# Shaping a minibinder against a Hymenobacter DUF2004 protein

Our target was a DUF2004 domain-containing protein from Hymenobacter. Its site combined a patch of aromatic and aliphatic side chains with acidic helical residues, a largely polar loop and the end of the chain.

The target sequence: MNYLLPYFGEINPAQLEEYYQTTAVVKDLTVNLDLNFEHKTISPEVLRAIEEFLNHLTRWDGHNHAALEQDFAADGETADHITFYFDELDEAELSALLPAETSPDARAFRLLKELKLIRVGFYPDGKYDEEQFATFDYALYLAGEPSNQLLAVKTDEQGKVHHITWES

The starting binder, 71 residues long: TKKEELKEKKQALREQFNYIAPKNKVPKEIQRQFNSLDYMFDRAFRSDDPDSEEDIEEILQEMIEIIKAIQ

The two are predicted to dock like this:
């Protein structure tokens, strides 16, 4: 009996593929979506949790940005990531990312707001020893393409942020 | 192409670093150094500069030296 998921289409919970990939448009950006399954079967209740989560991507994106701001203010991984870009980008590149009126004191916080969601990955049964239900990858766009340096926001089924890591 | 071959080599070095670094408890500063090289690779890979392939090869050599040092 197939289950219909937003974006992914029909999924057979009794005959899973290891991996499903698609895209969605979130806030006018194309975002990669993927499902990662360790086992070939899954309960329909887990697919319902994924469906519910997928119906709120814009809301989760907003919640995650608030969590990134809090992590930045707490001098966490987000602050390390933003500091890295101020060390690596020249003034022309920074000016291309920031509004022209951005005050010197606001530049770091404003750059943080330029991080864009590029991927949401689901790990509902522990593939790759992943403990968290969902991972949201954020990147700066440099010359129209996402940087290979990511901030990963990892959440449970309810969208609660458990972990923020700088990844490459 | 030459650049694509170099990209495959960079990806192999990234995977190797990711395997070794946690096992040998590599300091965060070395992880950041490797990440900076990976970023510089991406910048050079995207560049139209005729010297970009030489820059890429220098970056890859630095990544190799880090991997040797952490084993």
């Amino acid at each position: 009996m197939n289950y219909l998921l937003p974006y992914f289409g029909e999924i057979n919970p009794a005959q899973l593929e290891e991996y499903y990939q698609t895209t969605a448009v979130v806030k006018d950006l194309t975002v990669n979506l993927d499902l990662n399954f360790e086992h070939k079967t899954i309960s329909p209740e887990v697919l319902r949790a994924i469906e519910e989560f997928l119906n709120h991507l814009t809301r989760w994106d907003g919640h995650n940005h608030a969590a990134l701001e809090q992590d930045f203010a707490a001098d966490g991984e987000t602050a390390d990531h933003i500091t890295f870009y101020f060390d690596e980008l020249d003034e022309a590149e920074l000016s291309a990312l920031l509004p022209a009126e951005t005050s010197p004191d606001a530049r770091a916080f404003r750059l943080l707001k330029e991080l864009k969601l590029i991927r949401v990955g689901f790990y509902p049964d522990g593939k790759y020893d992943e403990e968290q239900f969902a991972t949201f990858d954020y990147a700066l766009y440099l010359a129209g393409e996402p940087s290979n340096q990511l901030l990963a926001v990892k959440t449970d089924e309810q969208g609660k942020v458990h972990h923020i890591t700088w990844e490459s | 192409t030459k650049k694509e071959e170099l990209k495959e080599k960079k990806q192999a070095l990234r995977e190797q670093f990711n395997y070794i670094a946690p096992k040998n408890k590599v300091p965060k500063e070395i992880q950041r150094q490797f990440n900076s090289l990976d970023y510089m690779f991406d910048r050079a890979f995207r560049s139209d500069d005729p010297d970009s392939e030489e820059d890429i090869e220098e970056i890859l050599q630095e990544m190799i030296e880090i991997i040797k040092a952490i084993q």

Every verdict on binding here came from a prediction, and the structures too were computed rather than measured.

At the start, the binder worked mostly through its second helix. Its Y39 lay against the target's F84, Y85, E88, L142 and Q149. Its K28, R32 and R43 paired with acidic target side chains, while its D38, D42 and R46 met the target loop running from L142 to Q149. Each round tested a swap against the best design up to that point, which we'll call the working design.

## 1. R43Y

We began with R43Y, in the binder's second helix, and it was predicted to impair binding. The arginine had formed a salt bridge with the target's E93, whereas the tyrosine variant could not be placed reliably. Losing the charge pair may have been the cause, and R43 stayed.

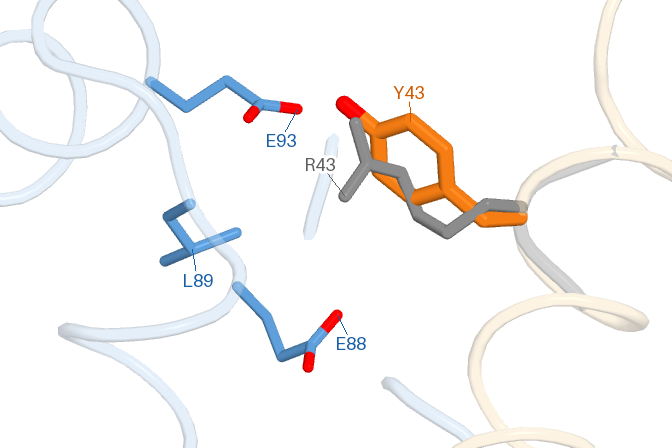
R43Y laid onto the earlier design's pose, with the old side chain in gray, the new one in orange and target residues E88, L89 and E93 in blue. Only one of the repeated predictions is pictured each time, with dashes for its possible hydrogen bonds; the text counts only contacts that most of the models share.

## 2. Y39F

Y39F, one turn back along the helix, made the design far more likely to bind, by the model. Phenylalanine kept the tyrosine's contacts with target F84, Y85, E88, L142 and Q149, and also reached L89. The swap removed only a hydroxyl, which suggested that a polar group was costly to bury in this largely greasy patch. F39 entered the working design.

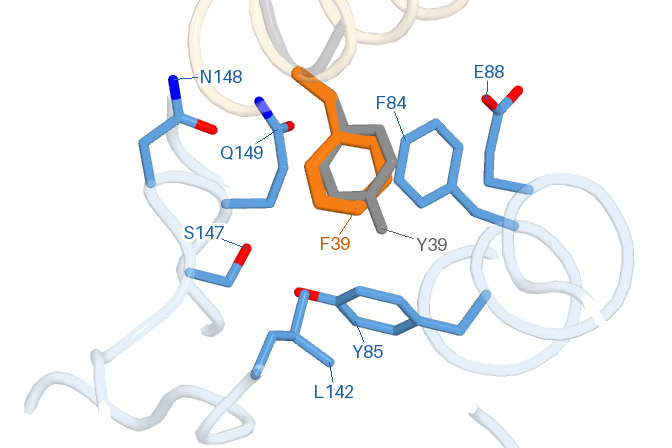
Y39F among target residues including F84, Y85, L142 and Q149.

## 3. D42R

Next came D42R in the second helix, and predicted binding suffered. Aspartate had rested against the target's N148. Arginine touched S147 and N148 and hydrogen-bonded to the backbone of E145 and P146. Meanwhile the binder's R46 traded its backbone bond at target P146 for one at A143. The neighbouring arginines may have competed for the loop, and the swap was dropped.

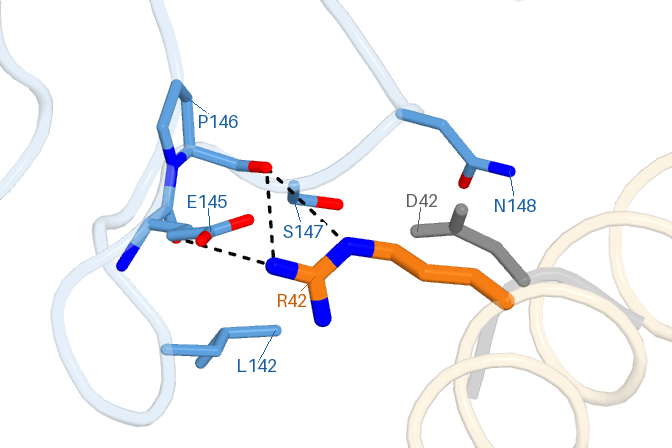
D42R beside target residues L142, E145, P146, S147 and N148.

## 4. D42Q

At the same position, D42Q was predicted to improve binding. Where aspartate had only leaned on the target's N148, glutamine lay against S147 as well and hydrogen-bonded to the N148 backbone. A neutral amide seemed to suit this loop better than either charged residue, so Q42 was carried forward.

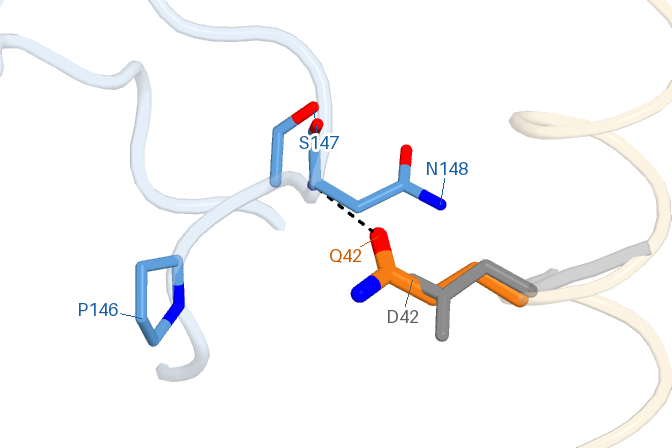
D42Q with target residues P146, S147 and N148.

## 5. F39I

With F39I, the binder was about as likely to bind as before, by the model. Of the ring's target partners, isoleucine retained only F84 and Q149. Elsewhere, binder N35 settled against those same residues and binder N18 bonded to the backbone of target S168. The binder's R14 and D38 lost their bonds to S168, and its R46 stopped resting on target E145. Perhaps the gains offset the losses; we kept F39.

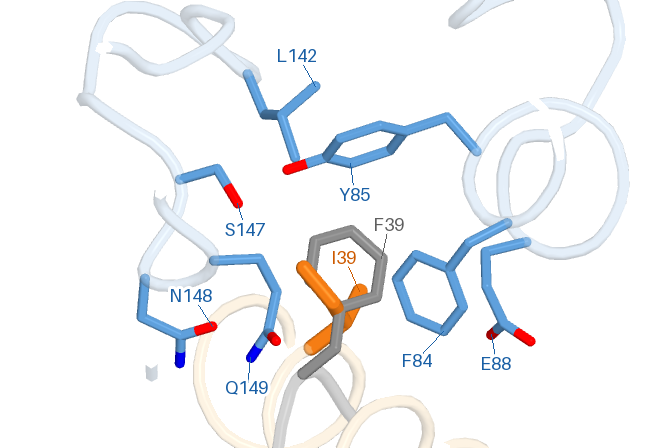
F39I facing target residues including F84, Y85, L142 and Q149.

## 6. F39H

F39H left the design far less likely to bind, according to the model. Phenylalanine had spanned the patch around target F84, Y85 and L142, but histidine gave no trustworthy arrangement of the complex. Its ring carries polar nitrogens, so being aromatic was apparently not enough here. The working design did not change.

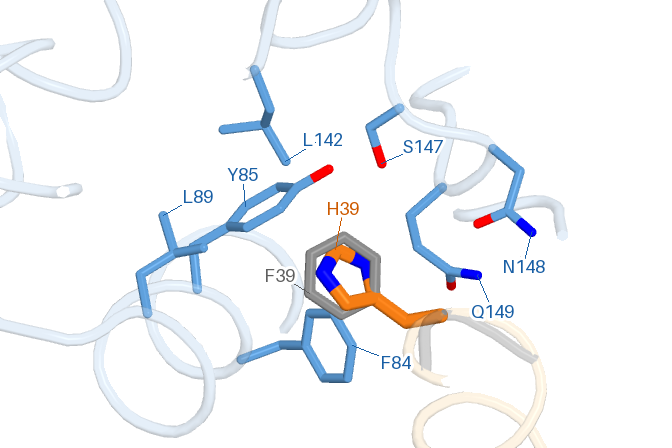
F39H laid onto the earlier design's pose, near target residues including F84, Y85, L89 and L142.

## 7. R43Y

R43Y returned, now alongside F39 and Q42, and was again predicted to impair binding. This time the tyrosine could be placed, lying against the target's E93 and hydrogen-bonding to it. That neutral contact was probably a poor substitute for the arginine's salt bridge, and R43 remained.

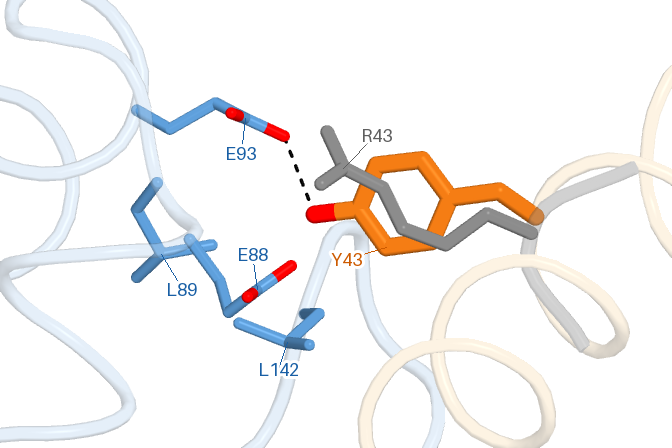
R43Y with target residues E88, L89, E93 and L142.

## 8. N35F

The model rated N35F, in the second helix, more likely to bind. Asparagine had only grazed the target's F84, Q149, W166 and S168. Phenylalanine settled against W166, E167 and S168, and its backbone hydrogen-bonded to Q149. Binder R32 also gained a salt bridge to target E77, while binder R14 lost its bond to S168. Covering the surface by the tryptophan plausibly drove the gain, and F35 joined the working design.

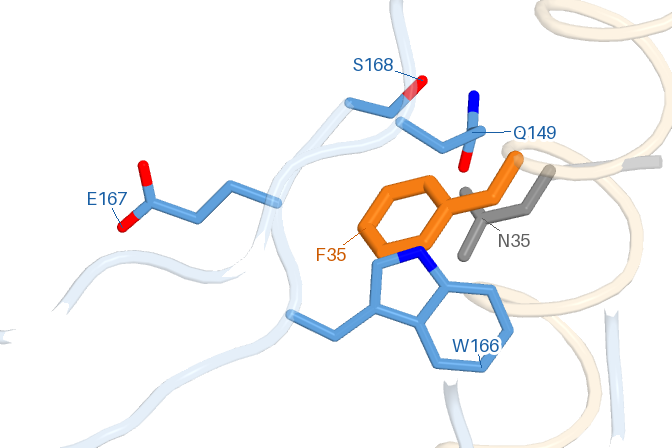
N35F beside target residues Q149, W166, E167 and S168.

## 9. D38L

D38L, a turn further along, was predicted to impair binding severely. The aspartate side chain had hydrogen-bonded to the target's N148 and S168. Leucine kept the backbone bond to N148 and touched S168, but its side chain could accept no hydrogen bonds, which likely explained the drop. Binder F35 also lost contact with target E167, and a new bond from binder Q42 to the target's P146 backbone did not compensate. We kept D38.

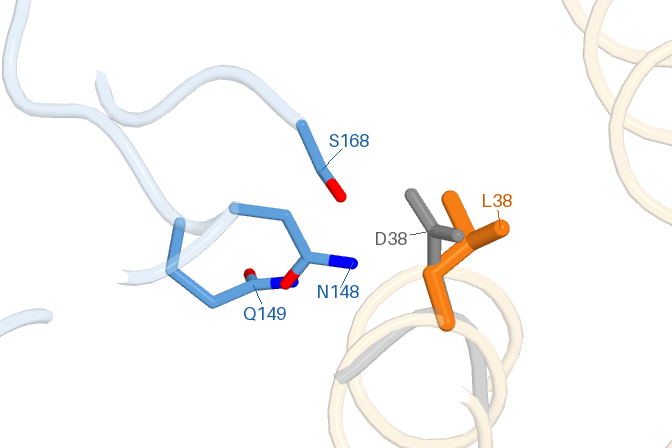
D38L with target residues N148, Q149 and S168.

## 10. S36H

Predicted binding hardly moved with S36H, also in the second helix. Serine had hydrogen-bonded to the target's E88, and histidine did the same. The position seemed to accept either a small or a larger polar partner for that glutamate, and S36 stayed.

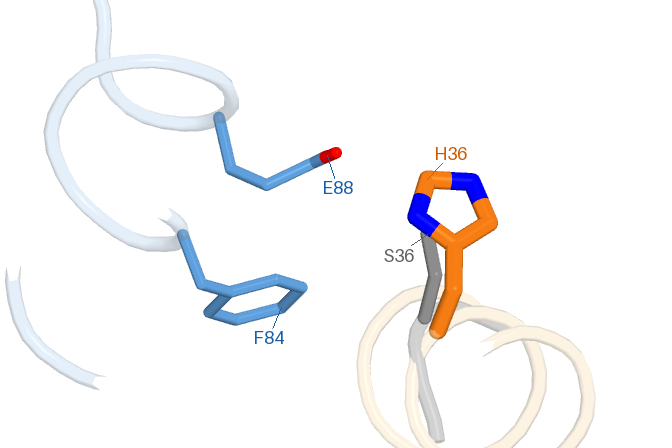
S36H near target residues F84 and E88.

## 11. K28S

K28S, early in the second helix, left the modelled chance of binding much the same. Lysine had paired with the target's E77, while serine found no lasting partner, and binder R32 lost its own bridge to E77. These charge pairs apparently added little, as is common where water competes for them. The working design retained K28.

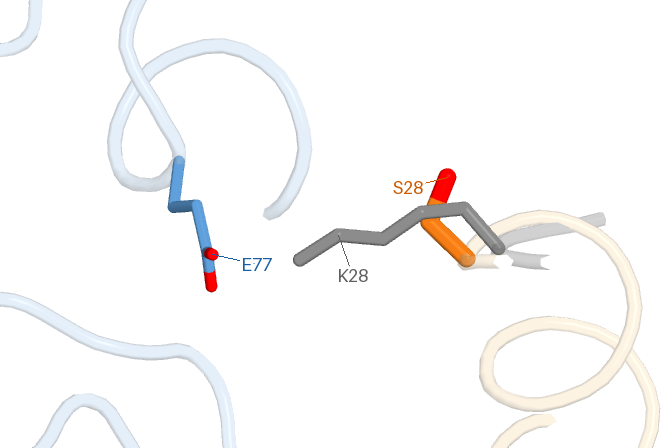
K28S and the target's E77.

## 12. F39L

By the model, F39L made binding far less likely. Leucine still touched target F84 and E88 but gave up Y85, L142 and Q149. The binder's K28 switched from target E77 to D80, and its R32 let go of E77 and W166. New contacts from binder F35 to target F84, and binder D38 to target Q149, did not rescue it. Poorer filling of the patch may have contributed, but the contacts did not explain why isoleucine had been tolerated in an earlier working design. F39 stayed.

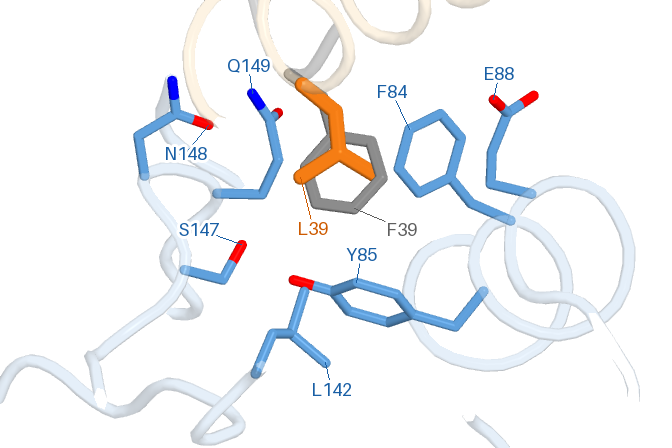
F39L among target residues including F84, Y85, E88 and L142.

## 13. M40R

M40R, next door on the helix, was predicted to improve binding. Methionine had merely brushed the target's E88, whereas arginine formed a salt bridge with it. A long, positive side chain seemed well placed to use this acidic neighbour of the greasy patch. R40 became part of the working design.

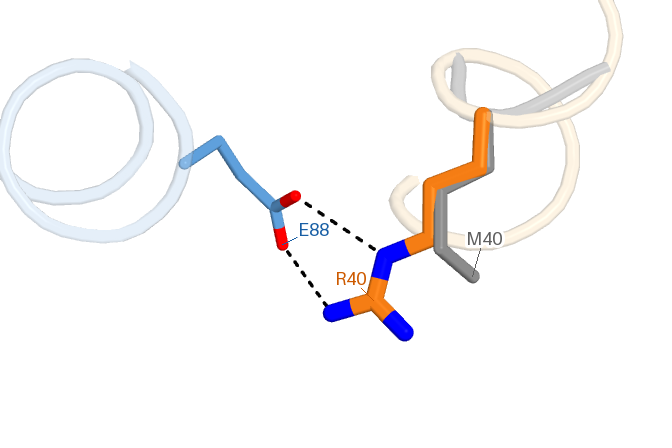
M40R and the target's E88.

## 14. R14N

Over in the first helix, R14N made no clear difference to predicted binding. By now the arginine only skimmed the target's S168, and so did the asparagine. There was probably little to lose, and R14 was retained.

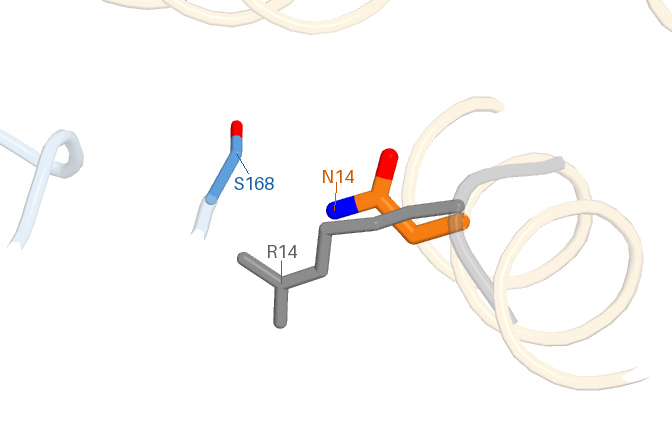
R14N near the target's S168.

## 15. T1S

T1S, in the loop at the binder's very beginning, was neutral for binding in the model. Neither threonine nor serine held a contact with the target, consistent with a conservative change away from the interface. We kept T1.

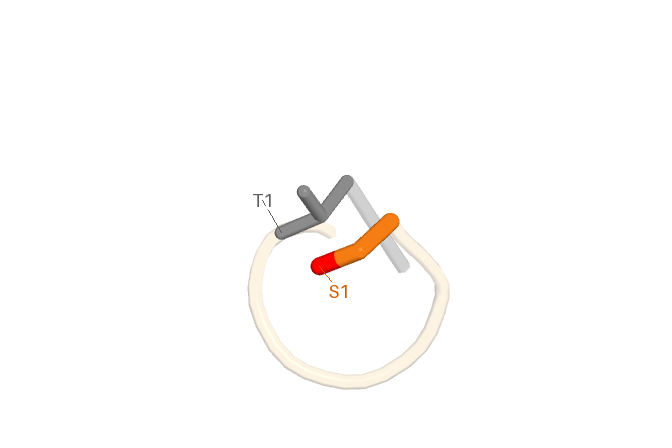
T1S, with no target residue close enough to be drawn.

## 16. N18D

After N18D in the first helix, the predicted likelihood of binding was essentially unchanged. Neither residue engaged the target consistently. Binder R14 picked up a hydrogen bond to the backbone of target S168 without evident benefit, and the swap was set aside.

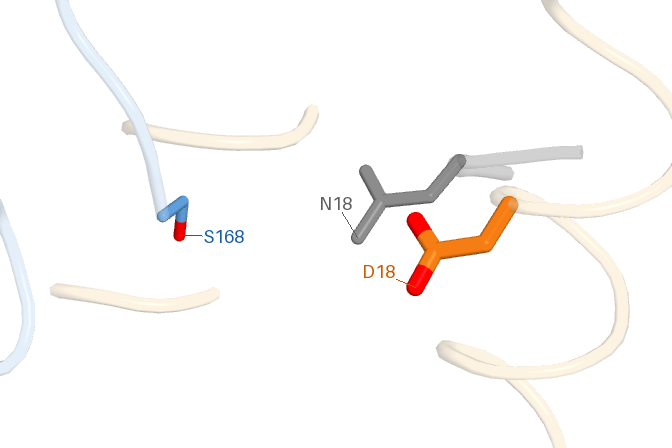
N18D with the target's S168.

## 17. F39S

F39S was predicted to impair binding sharply. Phenylalanine had touched target F84, Y85, E88, L89, L142 and Q149, while the serine variant could not be positioned with any certainty. A small polar side chain presumably left the greasy patch uncovered, and F39 remained.

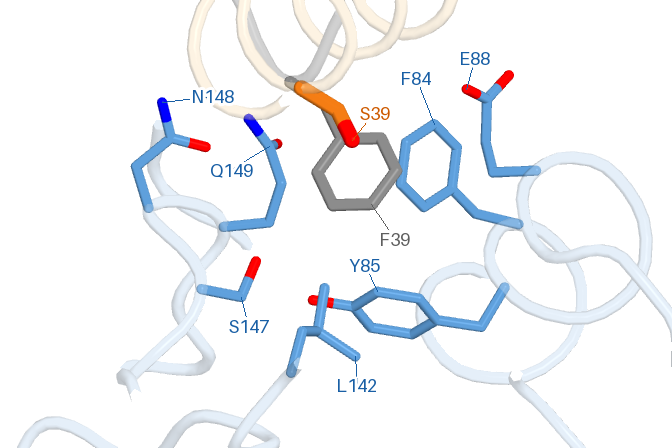
F39S laid onto the earlier design's pose, near target residues including F84, Y85, L142 and Q149.

## What this target wants from a binder

The best design overall carried Y39F, D42Q, N35F and M40R. By the model, it was far more likely to bind than the starting design, and its interface was predicted with confidence.

Its sequence: TKKEELKEKKQALREQFNYIAPKNKVPKEIQRQFFSLDFRFQRAFRSDDPDSEEDIEEILQEMIEIIKAIQ

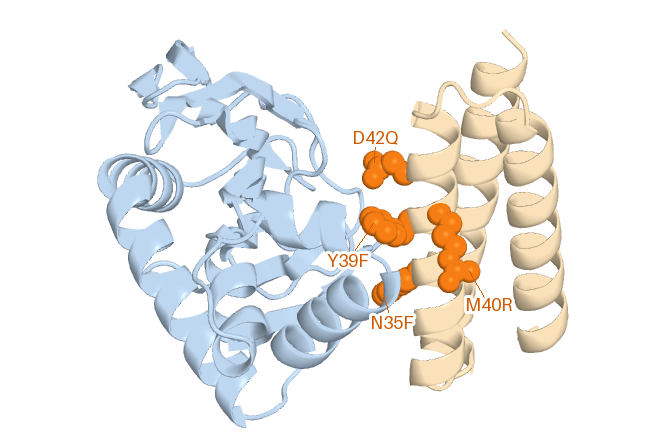
The whole final complex, with the target in pale blue, the binder in pale orange and the side chains that differ from the start as orange spheres.

The predictions favored one helix with a nonpolar centre and well-matched polar residues around it. At binder position 39 they preferred phenylalanine, against target F84, Y85, L89 and L142. Tyrosine, histidine, serine and leucine all fared far worse there, while isoleucine held level in the one setting tested. Another phenylalanine, at binder position 35, suited the surface by target W166.

Along the target's loop, the predictions favored hydrogen bonding: aspartate at binder position 38 for target N148 and S168, and neutral glutamine at 42 for the N148 backbone. They also favored arginines at binder positions 40 and 43, paired with target E88 and E93. The binder's R32 and R46 contacted target D80 and E145 respectively, but were never varied, and the swaps at binder positions 1, 14, 18, 28 and 36 mattered little.

The changes to avoid, by these predictions, were a polar side chain or leucine at binder position 39, leucine in place of the hydrogen-bonding aspartate at 38, arginine at 42, and tyrosine in place of the positive charge at 43.